Side-chain swaps in a minibinder for a carboxypeptidase regulatory-like protein

A tryptophan on a beta strand is the landmark of this site, which also takes in a helix and an acidic loop. The target is a carboxypeptidase regulatory-like domain-containing protein from Gammaproteobacteria, possibly one domain of it, and the binder is a 92-residue minibinder.

Target sequence: MSISTKVAYLLMTALTLSACVPYPHSVTRNPAIEGRVLSAETGQAVADARIELDISSDESWRYETRSDAEGRFAFAEHRDYRLYALLADGPQCWTTLSISAPGYHARRCMWTSTYWCSSEPMKLPRLTLQPEYIGSPEEETPDNLWRCIESAKEQAH

Starting binder: HHKRTRKENDEIYKKGQELMEKDKALRFLLRIAVPILLHHINQLIMAYVLEGNPSPETVIKYITKIIIDIGIIAYLIKKIKEVLQEVEALKQ

All structures and binding outcomes here are computed, and none has been checked by experiment. Each variant makes swaps in the incumbent, the best binder so far, and is compared with it.

Variant 1. Problem: Arginine 4 to methionine, asparagine 9 to tyrosine, arginine 31 to leucine and proline 35 to valine: keep or toss? Solution: Toss; predicted binding worsens. In the starting binder, loop residue Arg4 makes a backbone hydrogen bond with target Glu140. Along the first helix, Asn9 grazes target Leu145, while Arg31 and Pro35 rest on target Leu86 and Ala19. The variant cannot be placed reliably on the target, so its contacts offer no explanation.

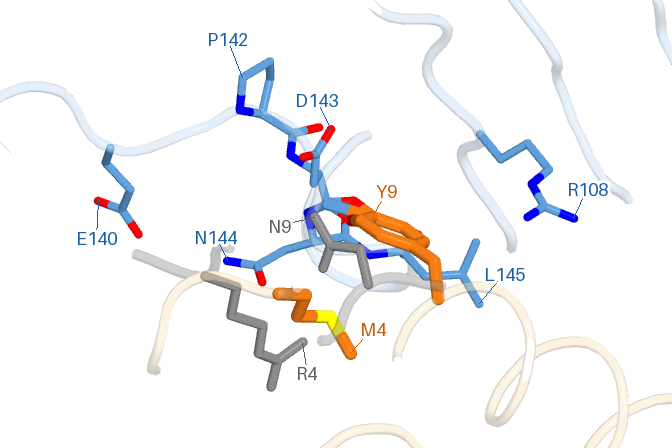
Asparagine 9 to tyrosine and arginine 4 to methionine near target Glu140 and Leu145, with old side chains gray, new ones orange and target residues blue. Throughout, dashed lines are the polar contacts of just the one model drawn; a bond that most other predictions lack is treated as absent in the text.

Variant 2. Problem: Would leucine 19 to methionine with leucine 38 to lysine bind better or worse than the incumbent? Solution: Neither; the prediction is about the same, and the starting design stays. In the binder's first helix, position 19 loses steady contact with target Trp94. Lys38 still lies against target Thr16, perhaps because its long carbon chain can stand in for leucine.

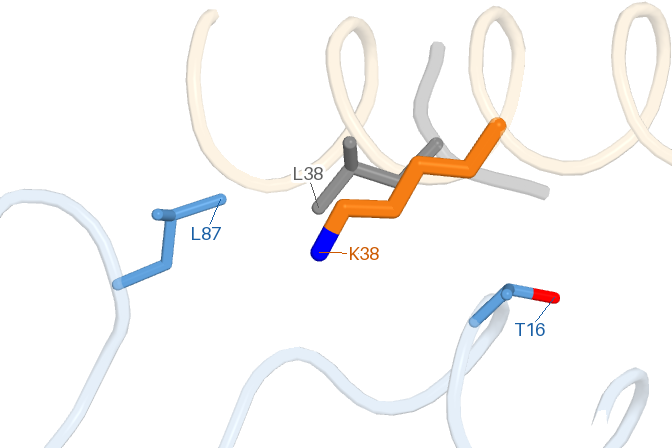
Leucine 38 to lysine, with target Thr16 and Leu87.

Variant 3. Problem: What is the expected outcome of arginine 4 to tyrosine with glycine 16 to tyrosine? Solution: Improved binding is expected, and both swaps carry forward. Binder Gly16, in the first helix, scarcely reaches target Trp94 and Met110. Tyrosine packs against both and against Trp146, and hydrogen bonds to the target backbone at Thr95 and Trp111. Binder Tyr4 shifts its backbone bond from target Glu140 to Thr141 and also bonds to Asn144. Filling a hydrophobic gap with a ring plausibly helps, though neither swap is tested alone.

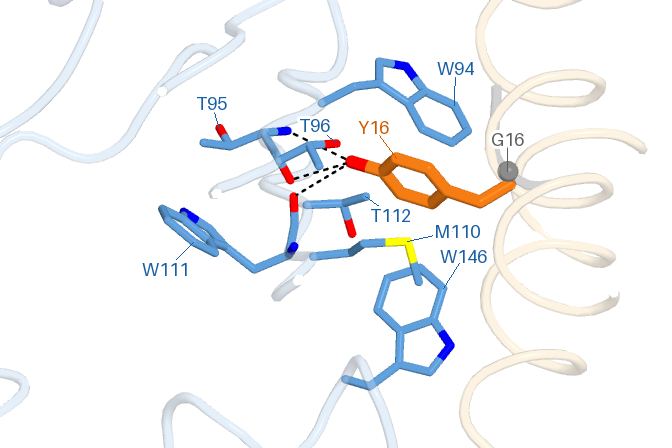
Glycine 16 to tyrosine, with target Trp94, Met110 and Trp146.

Variant 4. Problem: How would you summarise the effect of arginine 6 to serine? Solution: Unaltered binding in the model, so the incumbent stays. Binder Arg6, early in the first helix, hydrogen bonds to target His105, Ser136 and Glu139, whereas serine only brushes the loop from Pro137 to Glu139. That network looks important but appears dispensable.

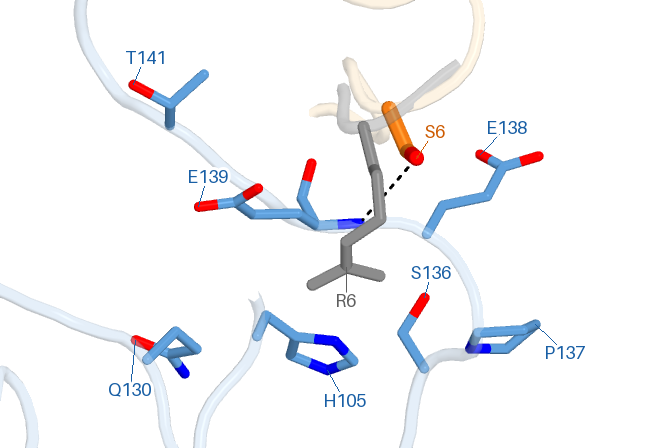
Arginine 6 to serine, with target His105, Pro137 and Glu139.

Variant 5. Problem: Should I prioritize a variant with isoleucine 12 to alanine, lysine 24 to threonine, arginine 31 to lysine and valine 49 to phenylalanine? Solution: No particular reason; predicted binding is unchanged, and the swaps are dropped. The shorter side chains at 12 and 24 hardly reach target Leu145 and Ser56, and binder Phe49 finds no steady partner. Binder Lys31 preserves the positive charge and the salt bridge to target Asp89.

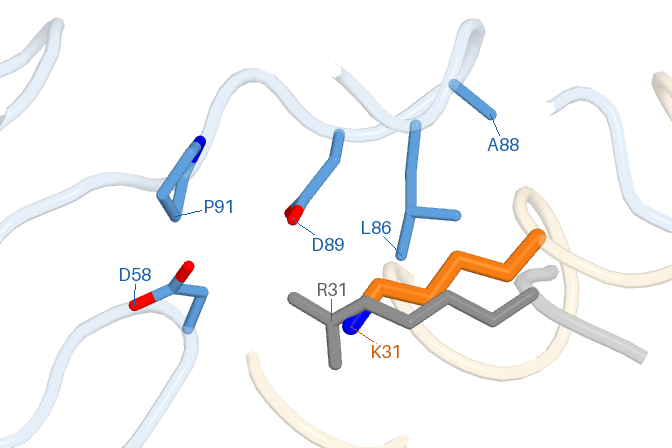
Arginine 31 to lysine, with target Asp58, Leu86 and Asp89.

Variant 6. Problem: Lysine 3 to tyrosine: keep or toss? Solution: Either; computed binding is unaffected, and lysine stays. In the binder's opening loop, tyrosine retains the contact with target Glu140 and adds Pro142. Binder Arg6 and Asn9 each lose a hydrogen bond, which may offset the extra packing.

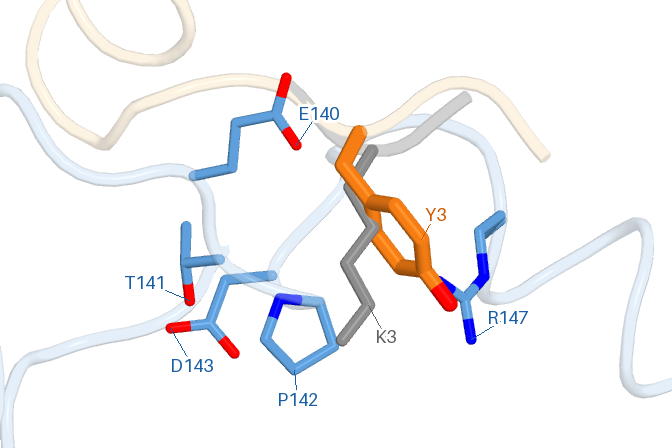
Lysine 3 to tyrosine, with target Glu140 and Pro142.

Variant 7. Problem: Would methionine 20 to leucine bind better or worse than the incumbent? Solution: About the same in the prediction, so methionine remains. Both side chains reach from the first helix to target Trp94, and leucine also meets Ser56. Either medium-sized hydrophobic residue seems to suit the tryptophan ring.

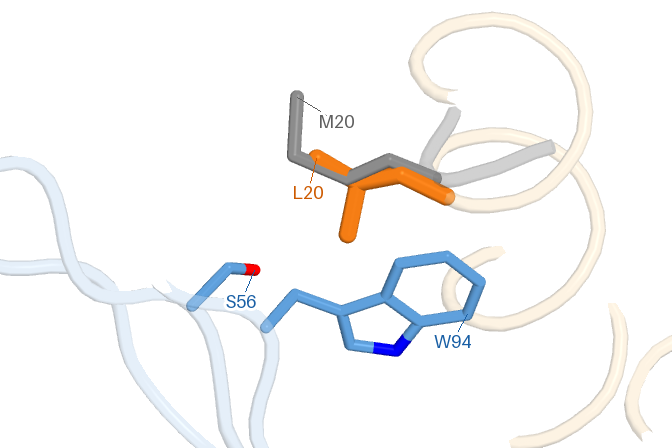
Methionine 20 to leucine, with target Ser56 and Trp94.

Variant 8. Problem: What is expected of methionine 20 to tryptophan with leucine 38 to asparagine? Solution: Diminished binding is predicted. Binder Trp20 lies on target Gln92 instead of Trp94, and binder Tyr16 loses its Trp94 contact too. The shorter, polar Asn38 only grazes target Thr16. The bulky new ring may disturb packing around the target's tryptophan, but either swap could contribute.

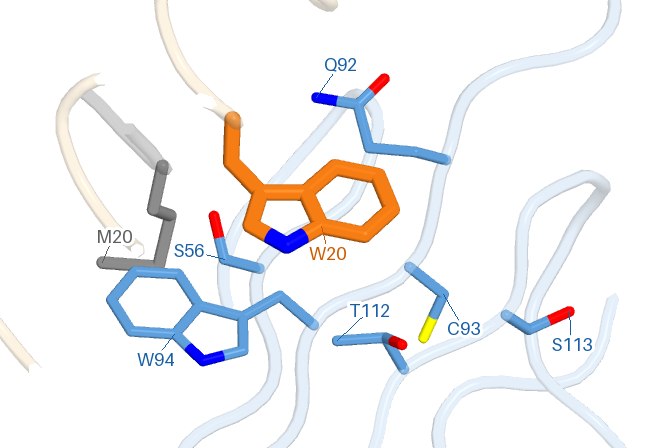
Methionine 20 to tryptophan, with target Gln92 and Trp94.

Variant 9. Problem: What, in brief, does leucine 19 to isoleucine do? Solution: It reduces predicted binding. Leucine rests on target Trp94, while isoleucine has no stable contact, and binder Tyr16 loses its bond to target Thr95. Methionine gives up the same Trp94 contact without penalty in variant 2, so the cause may be isoleucine's branching next to the backbone, which suits a helix less well.

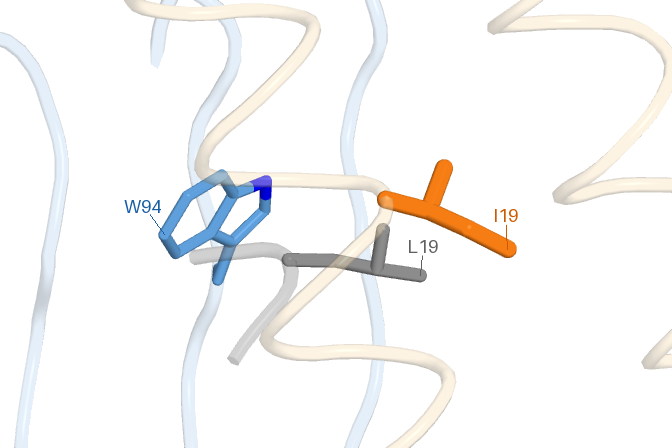
Leucine 19 to isoleucine, with target Trp94.

Variant 10. Problem: Should I prioritize tyrosine 16 to phenylalanine, arginine 27 to methionine, arginine 31 to alanine and leucine 84 to arginine together? Solution: No; modelled binding falls. Binder Phe16 keeps the ring packing but lacks the hydroxyl for bonding to the target backbone. Met27 gives up a hydrogen bond to target Gly90, and Ala31 the salt bridge to target Asp89. Arg84, on the binder's second helix, still meets target Gln92. The decline cannot be assigned to one swap.

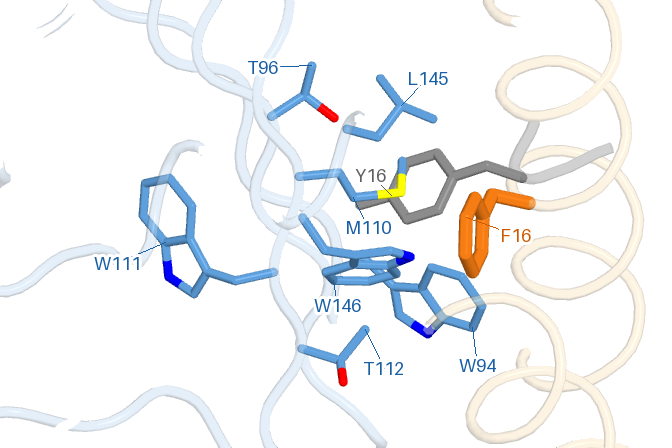
Tyrosine 16 to phenylalanine, with target Trp94, Met110 and Trp146.

Variant 11. Problem: Asparagine 9 to methionine, tyrosine 16 to leucine, proline 35 to isoleucine and leucine 50 to isoleucine: keep or toss? Solution: Toss; binding is predicted to worsen. Binder Leu16 touches the same hydrophobic residues as tyrosine without its hydrogen bonds, and Met9 forfeits the bond to target Thr141. Binder Ile35 adds target Leu17, and Ile50 stays on target Met1. Lost polar contacts or a poorer fit without the flat ring could be responsible.

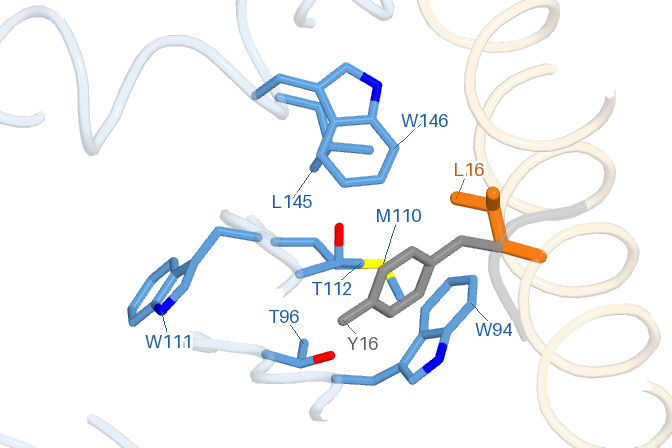
Tyrosine 16 to leucine, with target Trp94, Met110 and Trp146.

Variant 12. Problem: How would a variant with histidine 1 to asparagine, arginine 6 to valine, tyrosine 13 to leucine and leucine 19 to phenylalanine bind compared with the incumbent? Solution: Worse than the incumbent, by prediction. Position 1 has no steady partner either way, and binder Val6 sheds contacts much as serine does without penalty in variant 4. Suspicion therefore falls on binder Leu13, which trades target Thr96 and Arg108 for Trp94 and Leu145, and on binder Phe19, which comes off target Trp94.

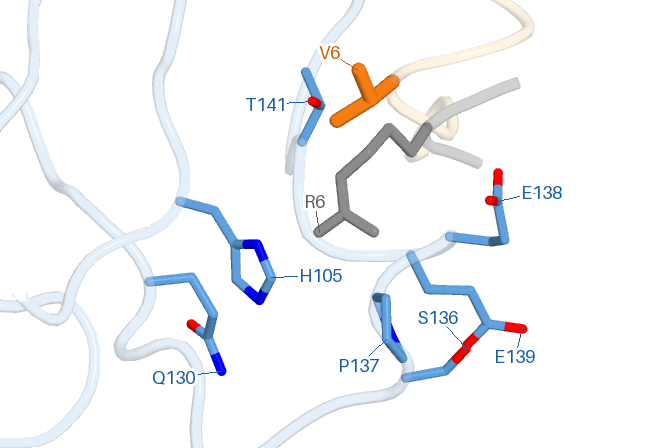
Arginine 6 to valine, with target His105, Pro137 and Glu138.

Variant 13. Problem: What is the expected outcome of lysine 3 to alanine, arginine 6 to proline, aspartate 23 to alanine and lysine 24 to glutamate? Solution: Greatly diminished binding is expected. The incumbent's Lys3 and Arg6 touch the target's acidic loop, and its Asp23 and Lys24 hydrogen bond to target Trp94 and Ser56. No trustworthy complex emerges for the variant, so a lost bond, a reversed charge and proline's constraint on the backbone are only possible causes.

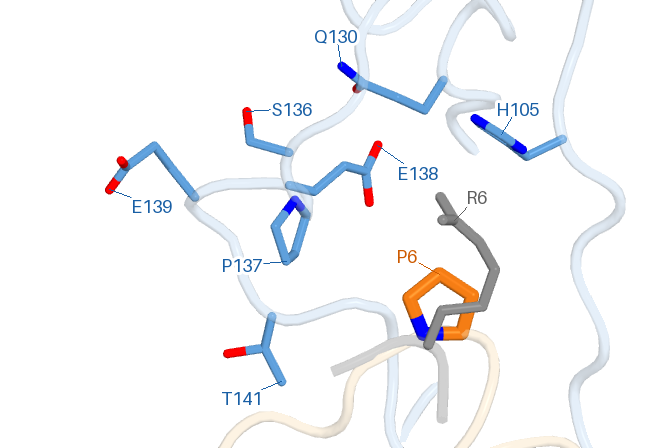
Arginine 6 to proline, with target His105, Pro137 and Glu139.

Variant 14. Problem: How would you sum up leucine 19 to arginine with leucine 38 to proline? Solution: Reduced binding, as modelled. The charged Arg19 does not keep leucine's contact with target Trp94, and binder Asp23 lets go of that ring too. Binder Pro38 still touches target Thr16, although a proline within a helix may distort it.

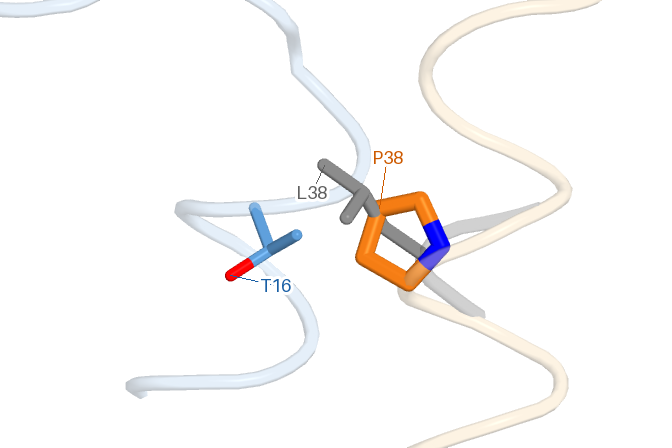
Leucine 38 to proline beside target Thr16, with the old binder laid onto the new pose.

Variant 15. Problem: Should I prioritize methionine 20 to phenylalanine, aspartate 23 to leucine, lysine 24 to leucine and arginine 27 to aspartate together? Solution: No; predicted binding falls sharply. In the incumbent, this stretch packs against target Trp94 and Pro91 and hydrogen bonds to Trp94, Ser56 and Gly90. The variant's placement is too uncertain to read. As in variant 13, binder Asp23 and Lys24 are both replaced, hinting that this polar patch matters.

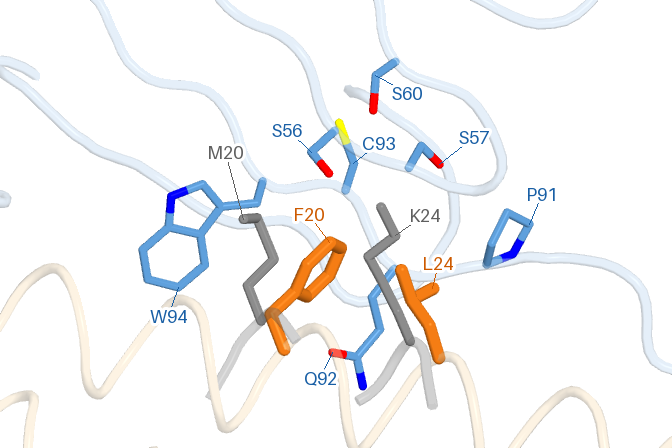
Methionine 20 to phenylalanine and lysine 24 to leucine, with target Ser56, Gln92 and Trp94.

Variant 16. Problem: Tyrosine 13 to aspartate with proline 35 to leucine: keep or toss? Solution: Toss; computed binding is far worse. Binder Tyr13 covers target Thr96, Arg108 and Met110, whereas aspartate offers only a salt bridge to Arg108. Position 35 keeps its contact with target Ala19, so the likelier explanation is that a charge pair cannot replace the ring's broad packing.

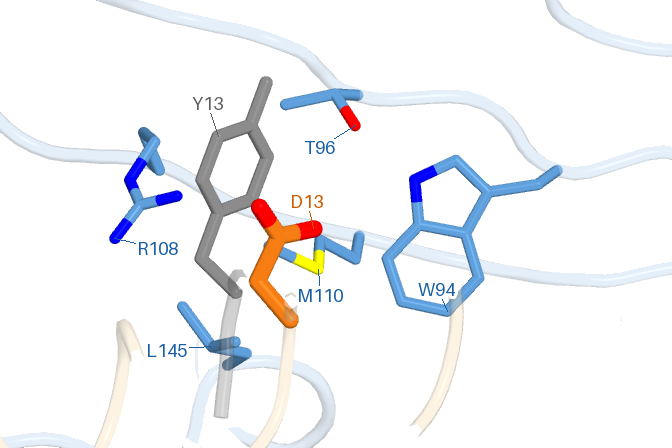
Tyrosine 13 to aspartate, with target Thr96, Arg108 and Met110.

Variant 17. Problem: Would arginine 27 to asparagine bind better or worse than the incumbent? Solution: Better, according to the prediction, and the swap carries forward. Arginine bonds to the backbone of target Gly90 and lies on Pro91, while asparagine merely skims Pro91. Binder Tyr16 gains contact with target Thr112. The smaller residue may let the helix settle, but the local contacts do not explain the gain.

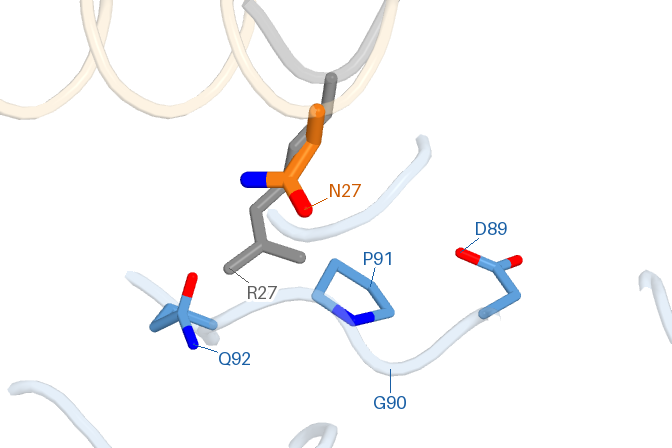
Arginine 27 to asparagine, with target Gly90 and Pro91.

Variant 18. Problem: What is expected of lysine 3 to histidine, tyrosine 4 to arginine, tyrosine 16 to phenylalanine and arginine 31 to lysine? Solution: Improved binding is predicted, and all four swaps are kept. Binder His3 packs against target Glu140, Thr141 and Pro142, where lysine makes only glancing contact. Binder Arg4 keeps the backbone bond to target Thr141 but loses Asn144, and binder Lys31 retains only target Leu86. Phe16 preserves all of tyrosine's packing, suggesting that the ring matters more than the hydroxyl. No single swap can take the credit.

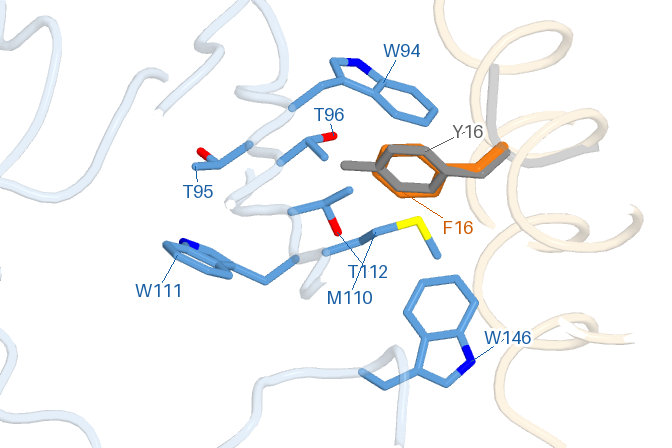
Tyrosine 16 to phenylalanine, with target Trp94, Met110, Thr112 and Trp146.

Variant 18 is the best overall, with a confidently modelled interface and far better predicted binding than the start. Its net swaps are lysine 3 to histidine, glycine 16 to phenylalanine, arginine 27 to asparagine and arginine 31 to lysine.

Final binder: HHHRTRKENDEIYKKFQELMEKDKALNFLLKIAVPILLHHINQLIMAYVLEGNPSPETVIKYITKIIIDIGIIAYLIKKIKEVLQEVEALKQ

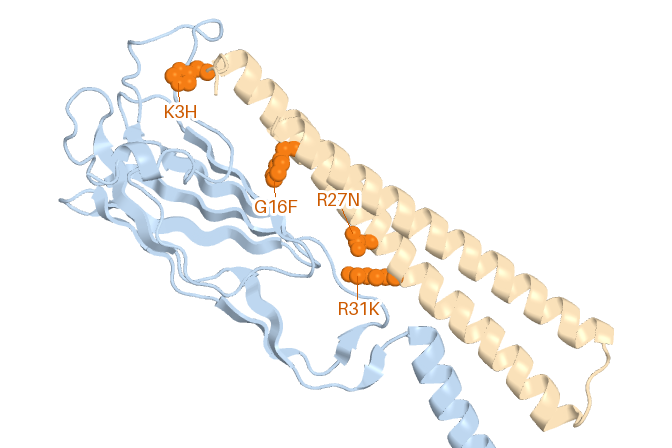
The whole final complex, with the target pale blue, the binder pale orange and side chains that differ from the start as orange spheres.

The predictions favor a binder that covers target Trp94, Met110 and Trp146 from its first helix. That means an aromatic ring at binder position 16, tyrosine at 13, leucine or possibly methionine at 19, and methionine or leucine at 20. Beside these, binder Asp23 and Lys24 supply hydrogen bonds, and asparagine does better than arginine at 27. The binder's opening residues meet the target's acidic loop partly through backbone bonds, and positions 3 and 6 allow some variety.

The clearest single swap to avoid is isoleucine at binder position 19. On the evidence of combined swaps, the predictions also disfavor removing the ring at 13, putting tryptophan at 20 or proline at 38, and replacing Asp23 and Lys24 together.